The starting design is a 66-residue helical minibinder that lays its second helix across the strands of a VOC domain-containing protein.

Target: MRVRRITTNLPVADIDAARSFYTDYLGLSTEEFNLGWVARYTDPETGAHVQLVTGDATAPEDSAISVHVDDLDAAYEEAVRADYEIVHPLTVEKWGVRRFFVRAPDGTVINVVAHHH

Starting binder: SEEKKKAIVKELHRVLKELFGRGAVLDYLNANRGKSNDVLIAKLLKIIKGKSIKAYKRSLTFIKNV

Binder V25 and L26 rest against target W37, while binder A24 and D27 meet target W95. The first helix touches the target's loops, and binder R33 adds polar contacts just past the second helix. Every structure and binding verdict here comes from computation, not measurement.

## Variant 1: V25A, A31P

Q: I'm thinking about V25A with A31P. Worth it?

A: Probably not; binding is predicted to fall sharply, and no reliable pose emerges. Alanine shortens a side chain touching target W37, while proline, replacing a contact with target V97, may distort the second helix. Either could be responsible.

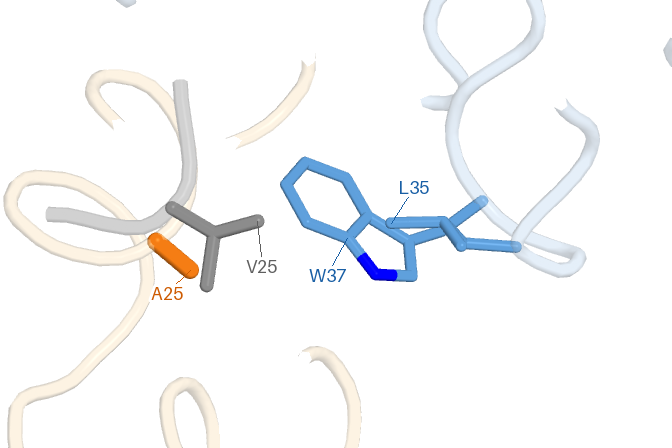
V25A overlaid on the earlier pose near target L35 and W37, with the old side chain gray, the new one orange and target residues blue. Here and below, any dashes link polar atoms that lie close in one sampled model; only those that persist from model to model count as bonds in the text.

## Variant 2: D27W, I47M

Q: Do D27W and I47M undermine what the starting design does well?

A: Yes, severely, the prediction says. Binder D27 hydrogen-bonds to target W95 and N111 and forms a salt bridge with R99; binder I47 also touches W95. The variant cannot be placed confidently, plausibly because tryptophan brings bulk and no charge to that polar network.

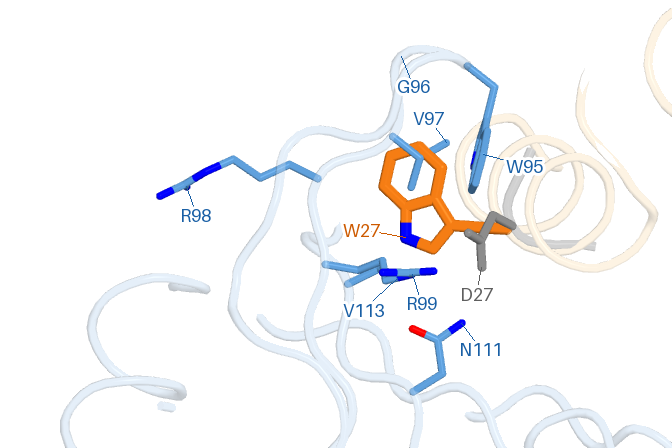
D27W overlaid on the earlier pose, near target W95, R99 and N111.

## Variant 3: D27E, Y28W

Q: In your opinion, do D27E and Y28W push affinity up or down?

A: Neither direction, it seems from the prediction. Glutamate keeps the bonds to target R99 and W95, though not N111, suggesting that a longer acid can serve. Either ring at binder position 28 only grazes target W95 and V97. The starting design stays.

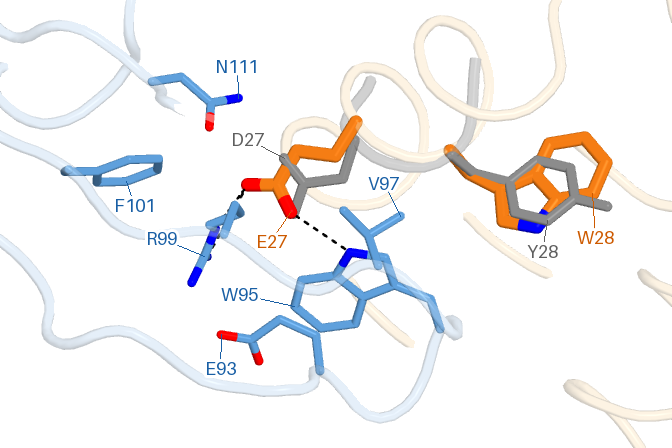
D27E and Y28W near target W95, V97 and R99.

## Variant 4: A24L

Q: Is the A24L variant a poorer binder than the starting design?

A: Yes, it is predicted to be far poorer, with no dependable pose. Alanine sits against target W95, and there is probably too little room for leucine.

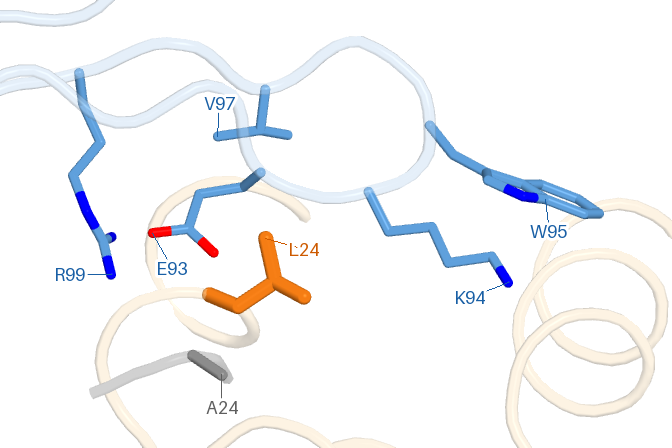
A24L beside target K94, W95 and V97.

## Variant 5: A31E

Q: Would A31E count as an affinity-maturing replacement?

A: Yes, predicted affinity improves. Glutamate keeps alanine's contact with target V97 and reaches a hydrogen bond with target H116, which may explain the gain. Binder N30 also picks up target H68. This becomes the best design so far.

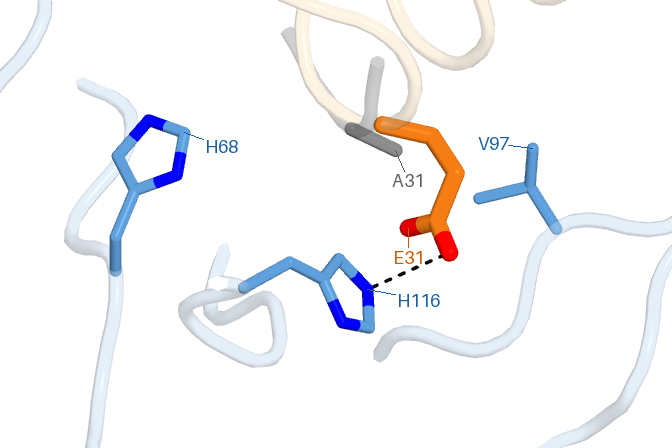
A31E with target H68, V97 and H116.

## Variant 6: K10E, H13Q, R22K, L26P

Q: Is it worth combining K10E, H13Q, R22K and L26P?

A: Probably not; a large loss of binding is predicted, with no trustworthy pose. Binder K10 and H13 touch target L35, while binder R22 and L26 touch target W37. Proline within the main binding helix is a natural suspect, but its effect is not isolated.

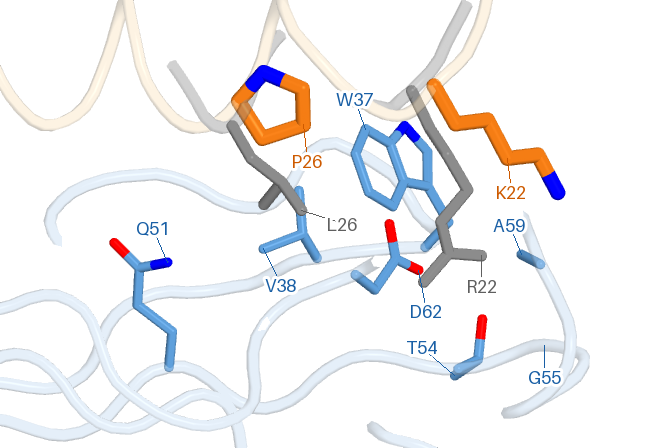
R22K and L26P overlaid on the earlier pose, near target W37 and D62.

## Variant 7: L29D

Q: Does L29D undermine the best design so far?

A: Yes, predicted binding drops steeply, and the binder's placement becomes uncertain. Leucine nestles against target F33 and L35. Burying a charge on that greasy patch probably costs too much.

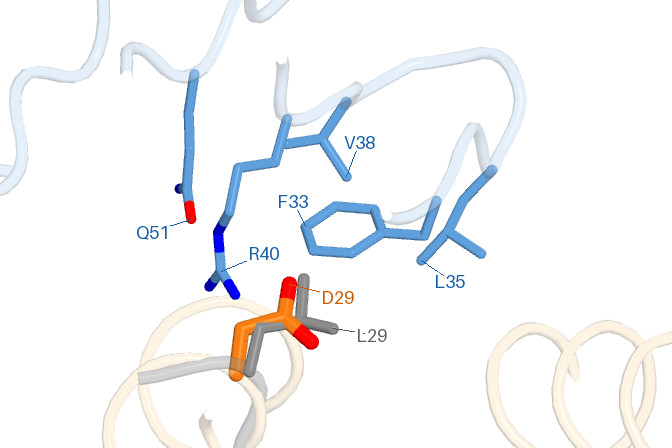
L29D overlaid on the earlier pose, near target F33, L35 and R40.

## Variant 8: V25M, L26M

Q: Which way would you say V25M and L26M push affinity?

A: Far down, by prediction. Both original side chains lean on target W37, and the variant finds no convincing pose. Methionine is hydrophobic too, so the compact, branched shape of one or both originals may matter.

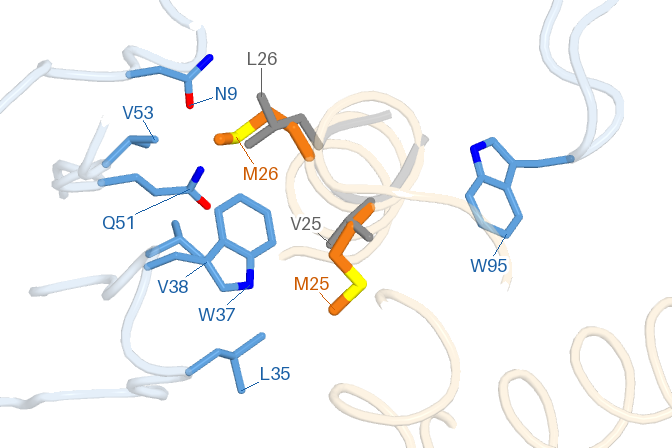
V25M and L26M near target L35, W37 and V38.

## Variant 9: K10Y, A24R

Q: Is the K10Y, A24R variant a poorer binder than the best design so far?

A: Yes, much poorer as modelled, and without a reliable pose. Binder K10 normally touches target L35, and binder A24 target W95. Crowding at position 24 would fit the A24L result, though tyrosine may contribute.

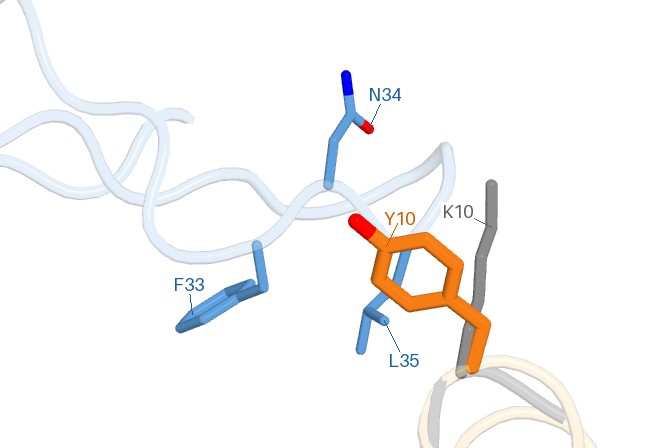
K10Y overlaid on the earlier pose, near target F33, N34 and L35.

## Variant 10: D27T

Q: Would D27T be considered affinity-maturing?

A: No, it badly erodes predicted affinity and leaves the pose unresolved. Threonine cannot reproduce the salt bridge to target R99. Since the glutamate variant holds up, negative charge looks important here.

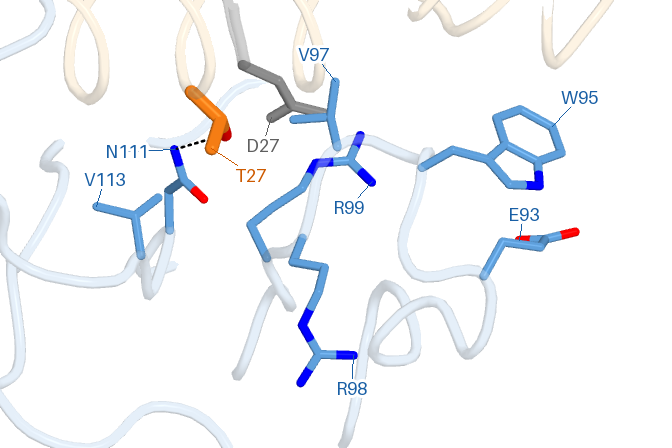
D27T among target W95, R99 and N111.

## Variant 11: F20E, R33M

Q: How about F20E with R33M? Worth it?

A: Probably not; binding is expected to fall a long way. Binder position 20 still touches target W95, but with an acid instead of a ring. Methionine loses arginine's salt bridge to target E32 and hydrogen bonds to T42 and H49. Either replacement could outweigh the relief of removing a positive charge near target R5 and R40.

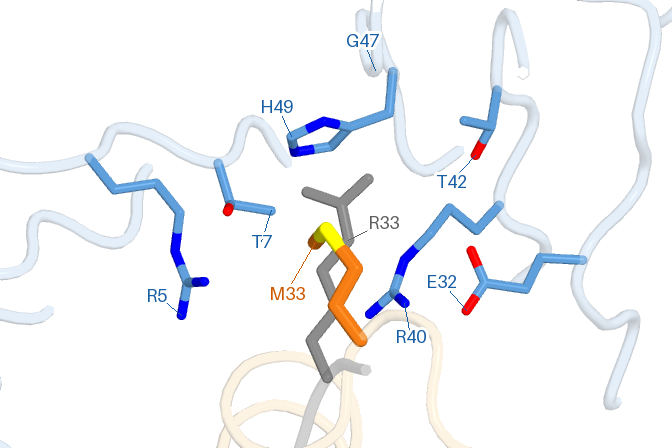
R33M with target E32, R40, T42 and H49.

## Variant 12: R22A, G23Q

Q: Do R22A and G23Q undermine what the binder already does well?

A: No, they build on it, improving predicted binding. Alanine gives up arginine's bonds to target D62 and the T54 backbone, but keeps W37 and touches D56. Where glycine had no steady partner, glutamine meets target D62 and F101 and hydrogen-bonds to S63. Binder K17 also gains a salt bridge to target D56. The new contacts apparently outweigh the old, and both replacements carry forward.

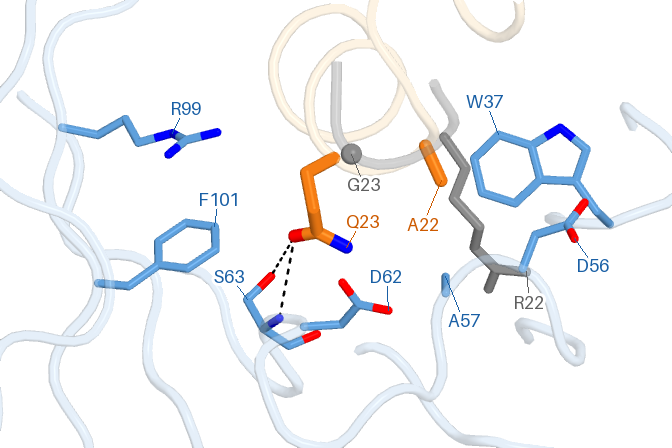
R22A and G23Q near target W37, D56, D62, S63 and F101.

## Variant 13: L16M, N37Y, K54E, R58Q

Q: What's your view of L16M, N37Y, K54E and R58Q: affinity up or down?

A: Up, according to the prediction. Methionine reaches target W95, whereas leucine made no lasting contact. The other positions stay off the interface, so M16 offers the visible explanation without proving it. All four are kept.

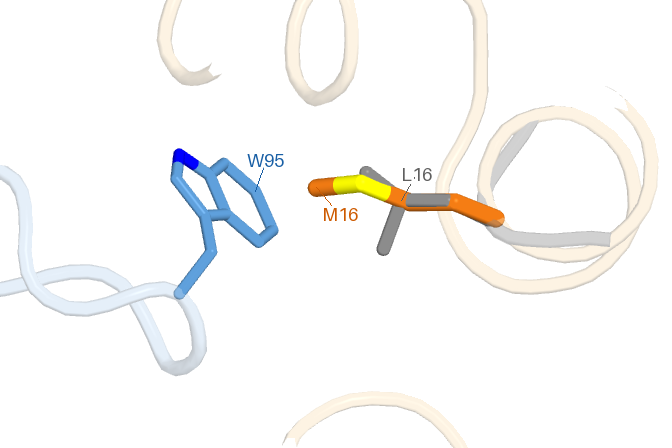
L16M beside target W95.

## Variant 14: L40D, A42S

Q: Do L40D and A42S make a poorer binder than the best design so far?

A: Yes, predicted binding is poorer. Neither third-helix position holds a target contact before or after, so the effect seems indirect, perhaps through the binder's own packing. Elsewhere, binder N30 loses its hydrogen bond to target S66, while binder E31 gains one to target H115.

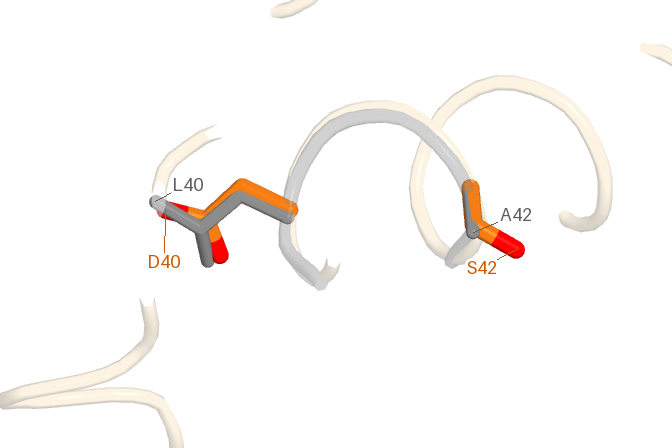
L40D and A42S, with no target residue near enough to draw.

## Variant 15: K10I, F20L, A22R, E31M

Q: Would K10I, F20L, A22R and E31M together mature affinity?

A: No, computed affinity erodes greatly. Methionine spreads from target V97 onto H68, V113, A114 and H115, and arginine regains the target T54 backbone. But isoleucine only brushes target L35, leucine loses target K94, and binder N30 loses its bond to target S66. These scattered losses may outweigh the gains.

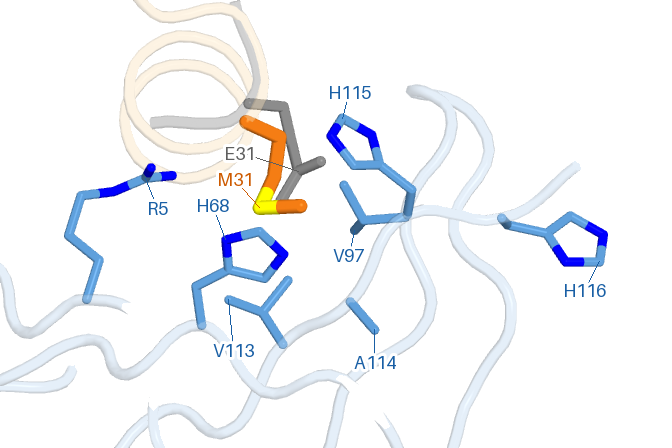
E31M near target H68, V97, V113 and H115.

## Variant 16: Y28F, K57E

Q: I'm considering Y28F with K57E. Worth it?

A: Probably, yes. A gain in binding is predicted. Neither position steadily touches the target before or after, so contacts do not explain it. Dropping a hydroxyl and reversing a charge might affect the binder's fold or overall electrostatics. Both carry forward.

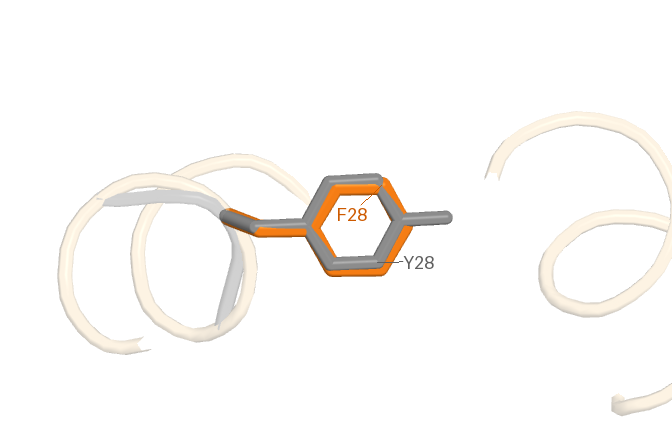
Y28F, with no target residue close enough to show.

## Variant 17: N30Y, E31L

Q: Do N30Y and E31L undermine the best design so far?

A: Yes, heavily, in the prediction. Tyrosine adds packing around target T7 and H68, and leucine around target V113 and H115. However, asparagine's hydrogen bonds to target R40 and S66 vanish, as does one from binder Q23 to target S63. Extra bulk seems a poor substitute for that polar fit.

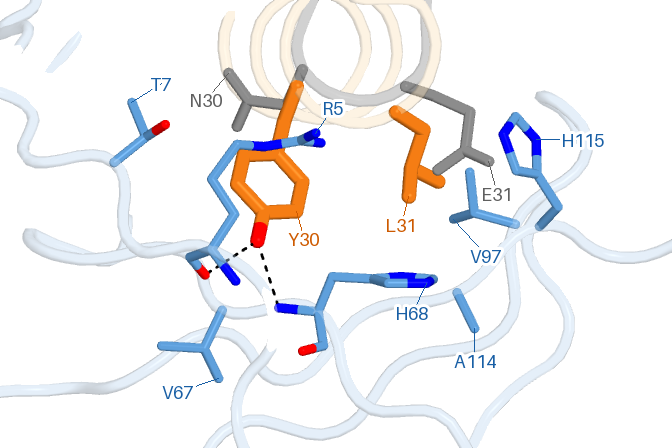
N30Y and E31L near target R5, T7, H68 and H115.

## Variant 18: K10A, F20K, Q23H, I47Y

Q: Would you expect K10A, F20K, Q23H and I47Y to move affinity up or down?

A: Down, by a wide predicted margin, with no credible pose. All four alter contact sites: binder K10 meets target L35, binder F20 and I47 meet target W95, and binder Q23 bonds to target S63. Their effects cannot be separated.

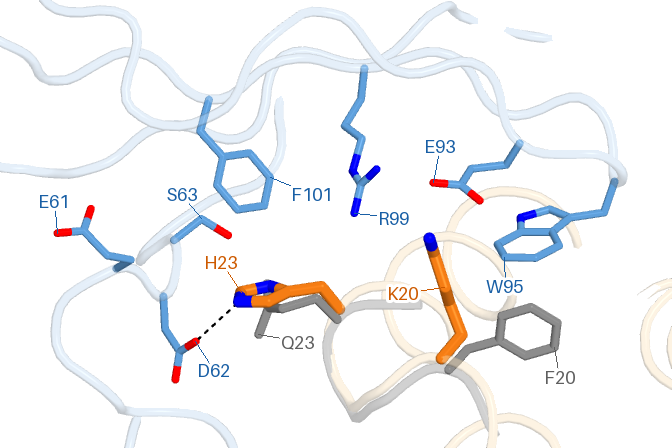
Q23H and F20K near target D62, S63, W95 and F101.

## What this target wants

The best design overall is variant 16, predicted to bind far better than the start, with a confidently modelled interface. It carries L16M, R22A, G23Q, Y28F, A31E, N37Y, K54E, K57E and R58Q.

Final binder: SEEKKKAIVKELHRVMKELFGAQAVLDFLNENRGKSYDVLIAKLLKIIKGKSIEAYEQSLTFIKNV

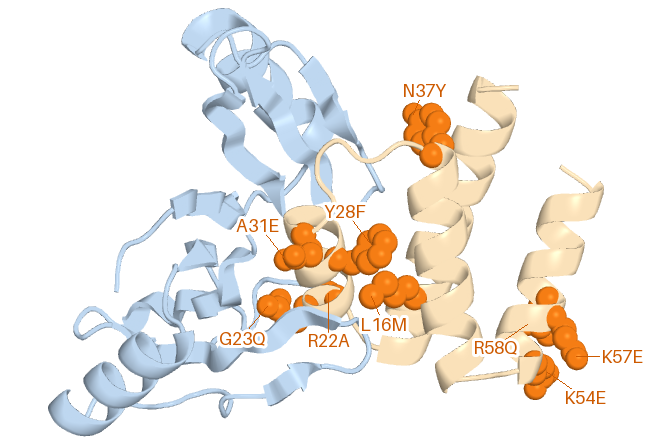
The final complex, with the target pale blue, the binder pale orange and side chains changed from the start as orange spheres.

The predictions favor a second helix that fits closely against the target's W37 and W95. On the binder, that means a small residue at 24, branched hydrophobic ones at 25 and 26, and leucine at 29 for target F33 and L35. Binder M16, F20 and I47 add hydrophobic cover around target W95.

They also favor well-matched polar groups: an acid at binder position 27 for target R99, asparagine at 30 for target R40 and S66, and arginine at 33 for target E32, T42 and H49. Binder A22 and Q23 help as a pair, with K17 bridging to target D56. Glutamate is favored at binder position 31, although its bond to target H116 does not persist in the final model.

The predictions argue against proline in the second helix, bulk at 24, losing the acid at 27 and adding one at 29. Variants with a charge at 20, or with tyrosine and leucine at 30 and 31, also fare poorly, though those replacements never appear alone. Touching more of the target does not by itself improve predicted binding.